# Mutating an antibody Fv against a Corynebacterium exporter family protein

The target is a Corynebacterium protein of the threonine/serine exporter family, possibly just one domain of it. Its binding site is mostly helical, with acidic, basic and hydrophobic patches.

Target sequence: MADNHVEFAQEANTALRFGMLLLSAGASSYRVIRAVKRCARSLGFDKADALVGFNTISCTFHHGEEFRTVSPRW

Starting Fv: VH: QVQLVQSGAEMKKPGASVKVSCKASGYTFTSRLMHWVRQAPGQGLEWMGWINRYSGKTNYAQKFQDWVTMTRDTSINTAYMELRLRSDDTAVYYCARLLIDSGGGISTDWGQGTLVTVSS VL: DIQMTQSPSFLSASVGDRVTITCRASQGIDLFLAWYQQKPGKAPKLLIYAALLLARGVPSRFGGSGSGTEFTLTISSLQPEDFATYYCQQFYDPPYTFGPGTKVEIK

Here is the predicted structure of the unmutated complex.
């Protein structure tokens, strides 16, 4: 139970870093959103809802009844 | 550091089942998924599926769907893979998971492997 | 299922050589590819993830490139400890299939 919160955050950040990699490589916002969702699935999230801004990605990650929104800056 | 320690080698006949355990030690930066991967002697790697160790949700490769059951016991930090064996299931079975350190560095953690031999 | 192929299946090389291994996916998988190294009797070790990024603790002589359907693992100057079998794996859609492997042996 306690470990779930730390692992959740680290996995979410990993998916966002993957999205930021694609965004920096010139991928469209649509492709970046799909990639973050797909990466989240590969990490075991039930669902991920991403928004891509000018220099930001904001994503809400779901696992069962739990969810968290993460918005890294770069 | 995390180590994944698997149960010992097994020798079985076709039609029997094997249950391989995979125990994680210590606290660590790990993903929630435990993957199972097998390797027949002299052959490549074959992904079997994963289990989410918190929810118990599974995802099996279709090839194994009717033959494998993955479970876990969170109280002892152990994942299990049970397989109803056929003659071509001789292989080393690995558990594996992603490691994500505090700086976001990625690596993998693998058990030592469990040889399951299916004799005719 | 997404099928992965690798070429060559086998290569013989000397210490110091530049080695290139190719992996091809049966459909586009964006950057959803990992490379692993496996030595006899040992579990695989992650080298590259997201097609391009070095895993933790992996020497900089290893590099990954490609996207879509064709990917390359390069070892810029082969070392004695690099003689192993190398596998690619896609993580785009389950089942997360591996390539058949490329064995790198001492010349």
């Amino acid at each position: 139970m306690a470990d779930n919160h730390v692992e959740f955050a680290q996995e979410a950040n990993t998916a966002l870093r993957f999205g930021m990699l694609l965004l920096s490589a010139g991928a469209s916002s649509y492709r970046v959103i799909r990639a973050v969702k797909r990466c989240a699935r590969s990490l075991g999230f039930d669902k991920a809802d991403a928004l891509v801004g000018f220099n930001t990605i904001s994503c809400t990650f779901h696992h069962g009844e739990e969810f968290r929104t993460v918005s890294p800056r770069w | 550091q995390v180590q994944l320690v698997q149960s010992g080698a097994e020798m079985k006949k076709p039609g029997a089942s094997v249950k391989v355990s995979c125990k994680a030690s210590g606290y660590t930066f790990t993903s929630r998924l435990m993957h199972w991967v097998r390797q027949a002697p002299g052959q490549g790697l074959e992904w079997m599926g994963w289990i989410n160790r918190y929810s118990g949700k599974t995802n099996y490769a279709q090839k194994f769907q009717d033959w494998v059951t993955m479970t876990r016991d969170t109280s002892i930090n152990t994942a299990y893979m049970e397989l109803r064996l056929r003659s071509d299931d001789t292989a080393v079975y690995y558990c594996a998971r992603l490691l994500i350190d505090s700086g976001g560095g990625i690596s993998t953690d693998w058990g030592q492997g469990t040889l399951v031999t299916v004799s005719s | 299922d997404i099928q992965m192929t690798q070429s060559p299946s086998f290569l013989s090389a000397s210490v110091g050589d530049r080695v290139t291994i190719t992996c091809r996916a049966s459909q586009g998988i964006d950057l959803f590819l990992a490379w692993y190294q496996q030595k006899p009797g040992k579990a695989p070790k992650l080298l590259i993830y997201a097609a391009l990024l070095l895993a933790r603790g992996v020497p900089s002589r290893f590099g990954g490139s490609g996207s879509g359907t064709e990917f390359t693992l390069t070892i810029s100057s082969l070392q004695p400890e690099d003689f192993a079998t190398y596998y690619c794996q896609q993580f785009y859609d389950p089942p997360y299939t591996f390539g058949p492997g490329t064995k790198v042996e001492i010349k």

All structures and binding outcomes here are computational estimates, and none has been measured. Numbering is sequential along each chain. Antibody residues are marked heavy or light; unmarked residues are the target's. Each variant is built on, and compared with, the current lead, initially the starting Fv.

## 1. Heavy Y54K and S102E, light D30E

Heavy Tyr54 contacts Asn4 and hydrogen-bonds to Glu7, heavy Ser102 grazes Gln10, and light Asp30 forms a salt bridge with Arg31. The variant scores far below the starting Fv. It has no reliable modelled pose, so contacts cannot explain the drop.

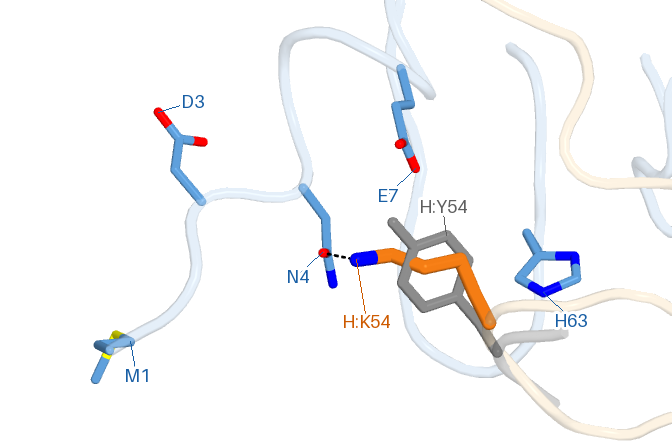
Heavy Y54K near Asn4 and Glu7, with the old side chain gray, the new one orange and target residues blue. In every panel, a dashed line is a polar contact in that particular model; a bond that most other predictions lack is treated as absent in the text.

## 2. Heavy F29I, light D30E and Y92W

Heavy Phe29 rests against Gln10, light Asp30 pairs with Arg31, and light Tyr92 contacts Arg38, hydrogen-bonding to it and Arg41. Predicted affinity is higher, and this becomes the current lead.

Heavy Ile29 adds contacts with Val6 and Glu7. Light Glu30, one carbon longer, bridges both Arg31 and Arg34. Light Trp92 lies against Arg34 and Arg38 and keeps the backbone hydrogen bonds. Better coverage of these arginines may contribute.

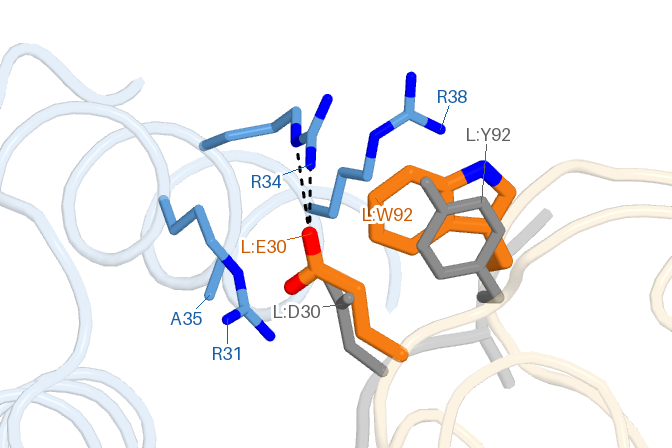
Light Y92W and D30E with Arg31, Arg34 and Arg38.

## 3. Heavy R32N and I106V, light Y96I

Heavy Arg32 forms a salt bridge with Glu11 and hydrogen bonds with Asn4 and His63. Heavy Ile106 skims Thr14, and light Tyr96 meets Ser42. The calculation strongly disfavors the variant and finds no dependable pose. Short, neutral asparagine cannot make that salt bridge, a plausible cost.

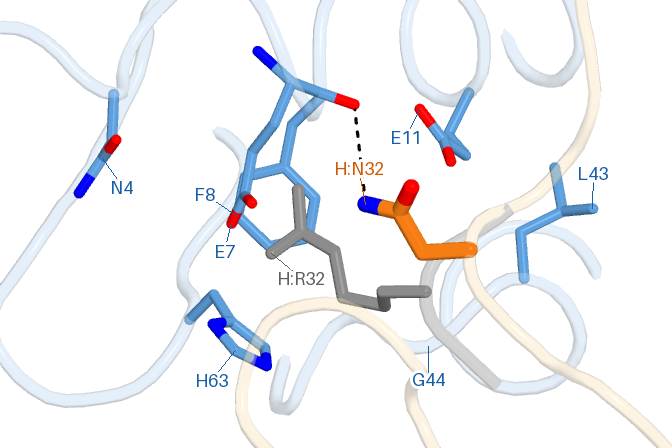
Heavy R32N with Asn4, Glu11 and His63.

## 4. Heavy L33Y and D101Y, light L31F and F32Q

Heavy Leu33 contacts Leu43 and Gly44, while heavy Asp101 brushes Gln10. Light Leu31 touches Phe18 and Leu22, and light Phe32 sits among Phe18, Ala35, Arg38 and Cys39. The variant is expected to be a much weaker binder, and its placement is uncertain. Polar glutamine may suit this largely hydrophobic patch poorly.

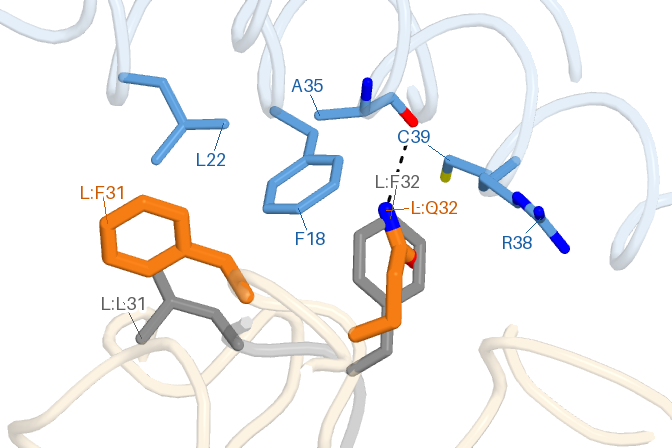
Light F32Q and L31F with Phe18, Leu22, Ala35 and Cys39.

## 5. Heavy I100P and G104D, light L52R and W92Y

Heavy Ile100 lies against Gln10 and Glu11, and heavy Gly104 grazes Arg17. Light Leu52 has no steady contact, while light Trp92 covers Arg34 and Arg38. By the model, binding is far less likely, with no trustworthy pose. Adding proline and removing glycine could distort CDR-H3.

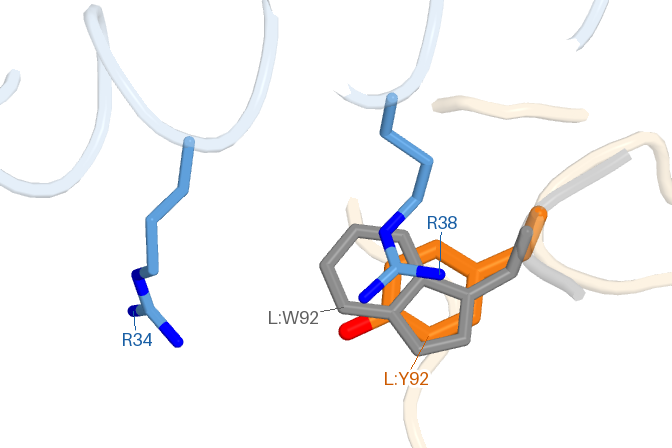
Light W92Y beside Arg34 and Arg38.

## 6. Heavy Y54K and I100L, light L31I

In the current lead, heavy Tyr54 touches Asn4, heavy Ile100 meets Gln10 and Glu11, and light Leu31 meets Phe18 and Leu22. This variant scores above the current lead and replaces it.

Heavy Lys54 hydrogen-bonds to Asn4 and pairs with Glu7, while heavy Leu100 keeps the same partners. Light Ile31 adds Leu21, light Tyr49 and Phe91 reach Phe18, and light Tyr49 bonds to Arg17. Charge pairing and fuller hydrophobic coverage probably both help. Heavy Y54K also appears in variant 1, so its setting matters.

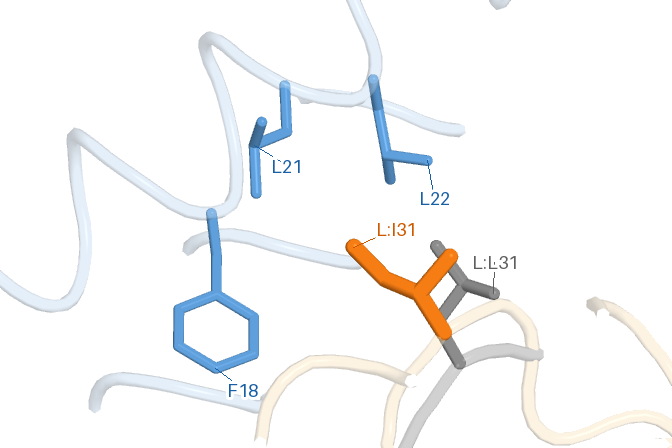
Light L31I with Phe18, Leu21 and Leu22.

## 7. Heavy L100Y and G104I, light A50P and L53V

Heavy Leu100 contacts Gln10 and Glu11, and the heavy Gly104 backbone bonds to Arg17. Light Ala50 touches Phe18, and light Leu53 touches Leu21. Predicted affinity is much lower, and no pose is convincing. As in variant 5, losing glycine and gaining proline may strain the loops.

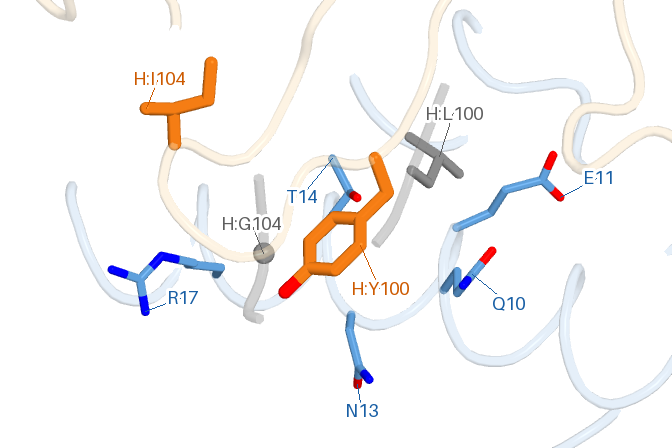
Heavy L100Y and G104I with Gln10, Glu11 and Arg17.

## 8. Heavy D101G and S102E, light A55S

Heavy Asp101 and Ser102 only brush Gln10, and light Ala55 makes no lasting contact. The variant scores far below the current lead, without a reliable pose. Such marginal contacts do not explain the loss.

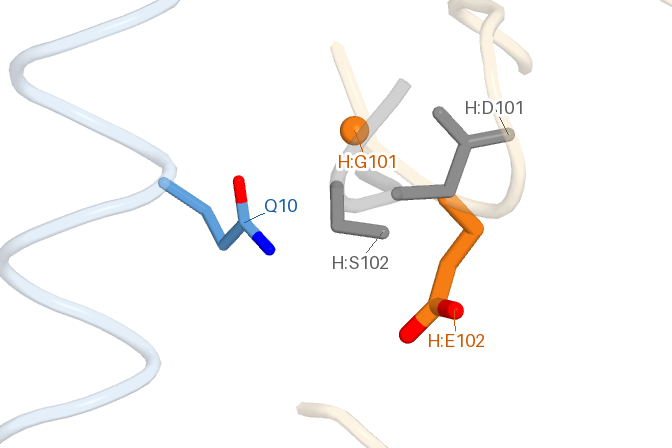
Heavy D101G and S102E near Gln10, with the variant laid onto the earlier design's pose.

## 9. Heavy S102R, light E30D and W92Y

Heavy Ser102 grazes Gln10, light Glu30 bridges Arg31 and Arg34, and light Trp92 covers Arg34 and Arg38. A much weaker binder is expected.

Heavy Arg102 still only skims Gln10. Light Asp30 reaches Arg31 alone, light Tyr92 hydrogen-bonds to Arg34 and Arg38, and light Ile31 loses Leu21. Undoing two mutations from variant 2 probably hurts, though the added arginine may share responsibility.

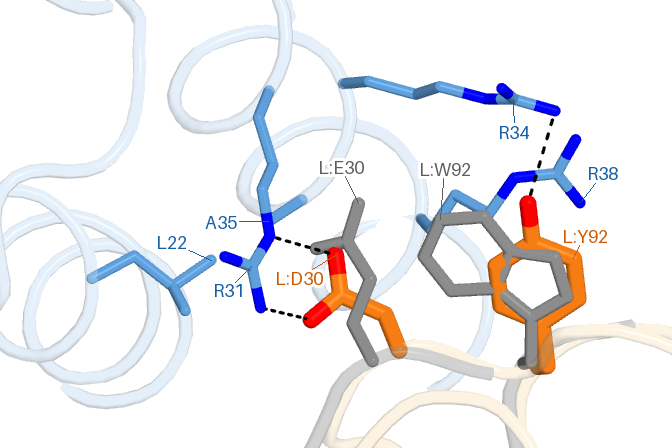
Light W92Y and E30D with Arg31, Arg34 and Arg38.

## 10. Heavy K54R, S102E and T108I, light A55S

Heavy Lys54 bonds to Asn4 and Glu7, and heavy Ser102 brushes Gln10. Heavy Thr108 and light Ala55 have no steady partners. The calculation favors this variant, making it the current lead.

Heavy Arg54 keeps the Glu7 salt bridge and rests against Asn4, and heavy Glu102 gains a backbone hydrogen bond to Gln10. The other two positions still lack steady contacts. The new bond may help, but heavy S102E also occurs in variants 1 and 8 and cannot take the credit alone.

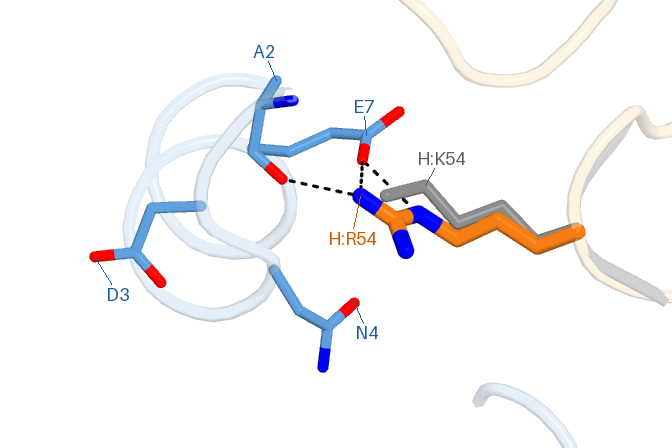
Heavy K54R with Asn4 and Glu7.

## 11. Heavy S31K, light Y49D and L53E

Heavy Ser31 lightly touches Glu7, Glu11 and Leu43. Light Tyr49, in the framework, bonds to Arg17, and light Leu53 skims Arg17 and Leu21. Predicted affinity is about unchanged, so the current lead stays.

Light Asp49 pairs with Arg17, light Glu53 contacts Leu21, and the heavy Lys31 backbone bonds to Glu7. CDR-H3 gains backbone bonds, but heavy Ile29 loses Val6 and Gln10, and heavy Arg32 loses its backbone bond to Glu11. Gains and losses appear to cancel.

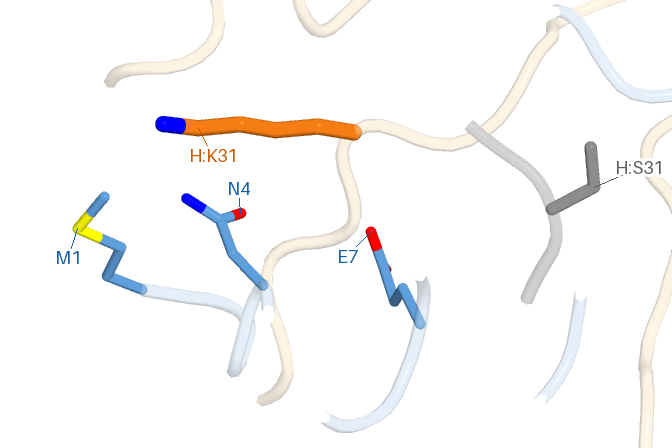
Heavy S31K near Asn4 and Glu7, with the old binder laid onto the new pose.

## 12. Heavy L33F and R54N, light F32I

Heavy Leu33 meets Leu43 and Gly44, heavy Arg54 pairs with Glu7, and light Phe32 occupies the patch beside Phe18. The model makes this variant much less likely to bind.

Light Ile32 keeps the same neighbors and heavy Phe33 adds Ser42, but heavy Asn54 scarcely reaches Glu7. Heavy Lys57 also loses its salt bridge to Asp46. Losing two charge pairs probably outweighs the extra packing.

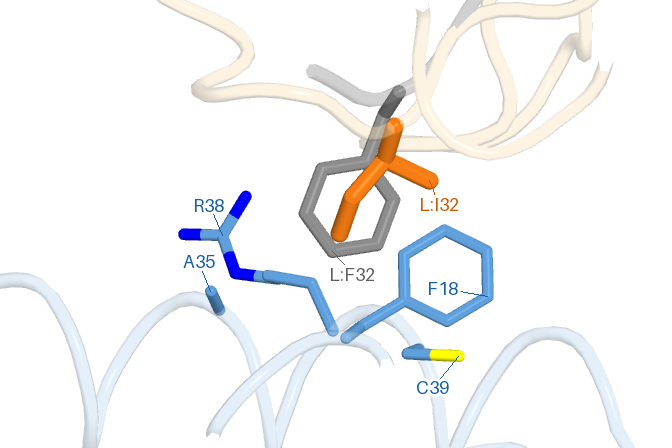
Light F32I with Phe18, Ala35, Arg38 and Cys39.

## 13. Heavy L33H, light E30S and Y96Q

Heavy Leu33 contacts Leu43 and Gly44, light Glu30 pairs with Arg31 and Arg34, and light Tyr96 touches Ser42. The variant is heavily disfavored by the calculation.

Heavy His33 trades its packing for a hydrogen bond to the Ser42 backbone. Light Ser30 loses both salt bridges, and light Gln96 has no steady partner. New contacts elsewhere, including heavy Arg53 with Glu11, apparently cannot compensate.

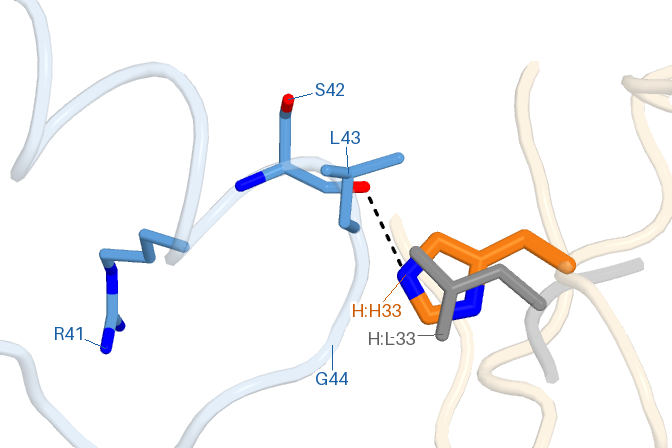
Heavy L33H with Ser42, Leu43 and Gly44.

## 14. Heavy G105T and I106F, light Y96F

Heavy Gly105 grazes Arg17, heavy Ile106 contacts Thr14, and light Tyr96 meets Ser42. The variant scores below the current lead.

Heavy Thr105 now presses against Arg17, and both phenylalanines keep the old partners. Light Phe91 gains a backbone bond to Ser42, but those from heavy Gly104 to Arg17 and light Trp92 to Arg41 disappear. Added bulk may shift the loops.

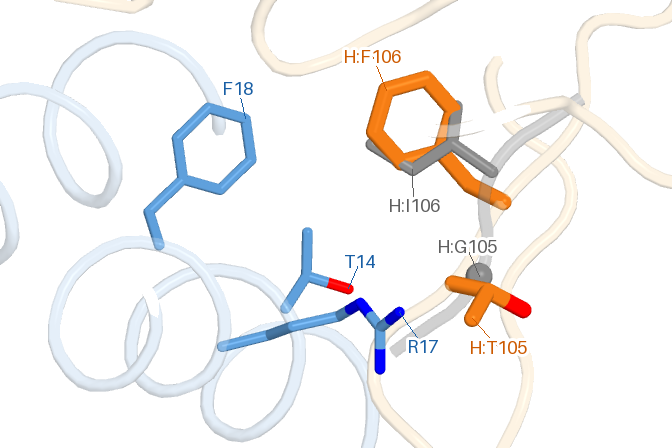
Heavy I106F and G105T with Thr14, Arg17 and Phe18.

## 15. Heavy R32N and N52T, light W92E

Heavy Arg32 bonds to Glu7, Glu11 and His63, and heavy Asn52 skims Gly44. Light Trp92 covers Arg34 and Arg38. Predicted affinity falls sharply, and the pose is unresolved. This echoes variant 3, which shares heavy R32N, although losing the tryptophan's broad surface could also matter.

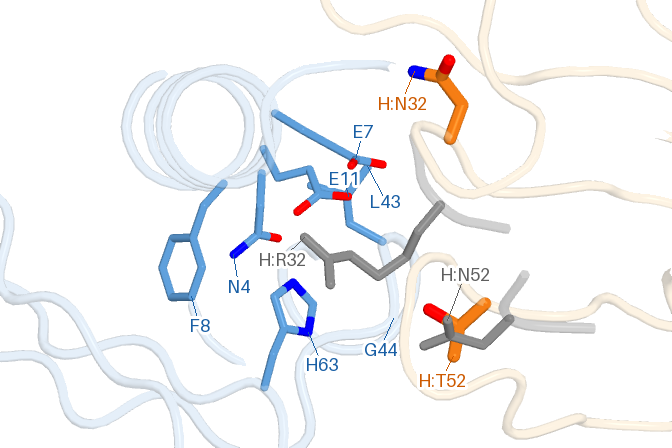
Heavy R32N and N52T near Glu11, Gly44 and His63, with the variant laid onto the earlier design's pose.

## 16. Heavy R53I, L100F and D101G

Heavy Arg53 pairs with Glu7, heavy Leu100 contacts Gln10 and Glu11, and heavy Asp101 brushes Gln10. The variant scores about level with the current lead, which is retained.

Heavy Phe100 keeps both partners, heavy Ile53 and Gly101 have no steady contacts, and heavy Ile106 loses Thr14. The lost salt bridge may be dispensable because heavy Arg54 also serves Glu7.

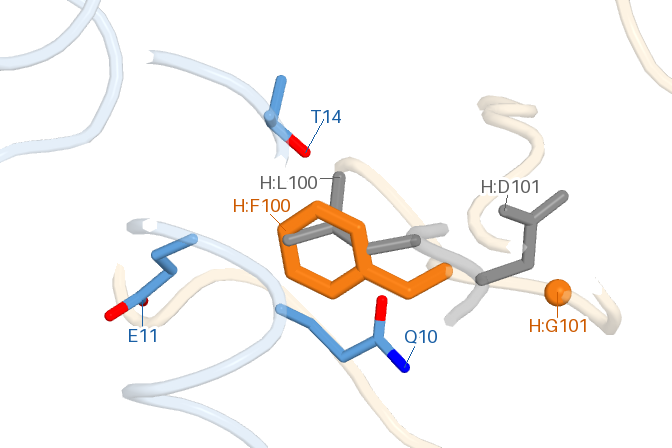
Heavy L100F and D101G with Gln10, Glu11 and Thr14.

## What the predictions favor

Variant 10 is the best overall, scoring far above the starting Fv with a confidently modelled interface. It carries heavy F29I, Y54R, I100L, S102E and T108I, and light D30E, L31I, A55S and Y92W.

Final Fv: VH: QVQLVQSGAEMKKPGASVKVSCKASGYTITSRLMHWVRQAPGQGLEWMGWINRRSGKTNYAQKFQDWVTMTRDTSINTAYMELRLRSDDTAVYYCARLLLDEGGGISIDWGQGTLVTVSS VL: DIQMTQSPSFLSASVGDRVTITCRASQGIEIFLAWYQQKPGKAPKLLIYAALLLSRGVPSRFGGSGSGTEFTLTISSLQPEDFATYYCQQFWDPPYTFGPGTKVEIK

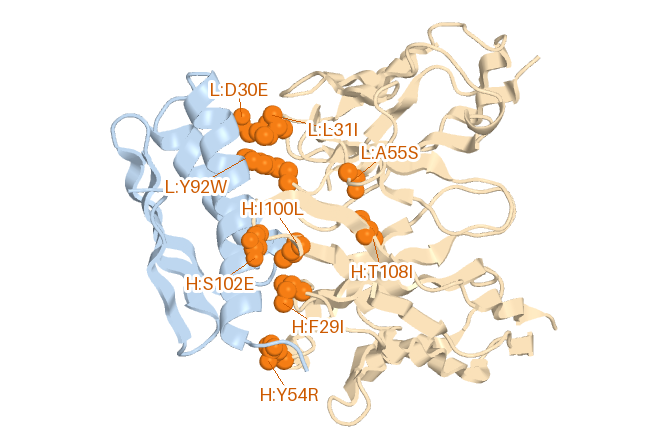
The final complex, target pale blue and binder pale orange, with side chains that differ from the start as orange spheres.

Because mutations come in groups, preferences at single positions are inferences. The predictions favor long, basic side chains at heavy 32, 54 and 57, facing Glu11, Glu7 and Asp46. Across the site, they favor glutamate at light 30 for Arg31 and Arg34, tryptophan at light 92 against Arg34 and Arg38, and the retained light Asp93 for Arg38 and Arg41.

Between these charged patches, the favored side chains are hydrophobic: light Ile31 and Phe32 around Phe18, heavy Leu33 against Leu43, and heavy Ile29 and Leu100 near Gln10. Light Tyr96 covers Ser42.

The calculations suggest avoiding shorter side chains at heavy 32 and light 30, asparagine at heavy 54, polar replacements at light 32, proline in the contact loops, and loss of heavy Gly104 or Gly105.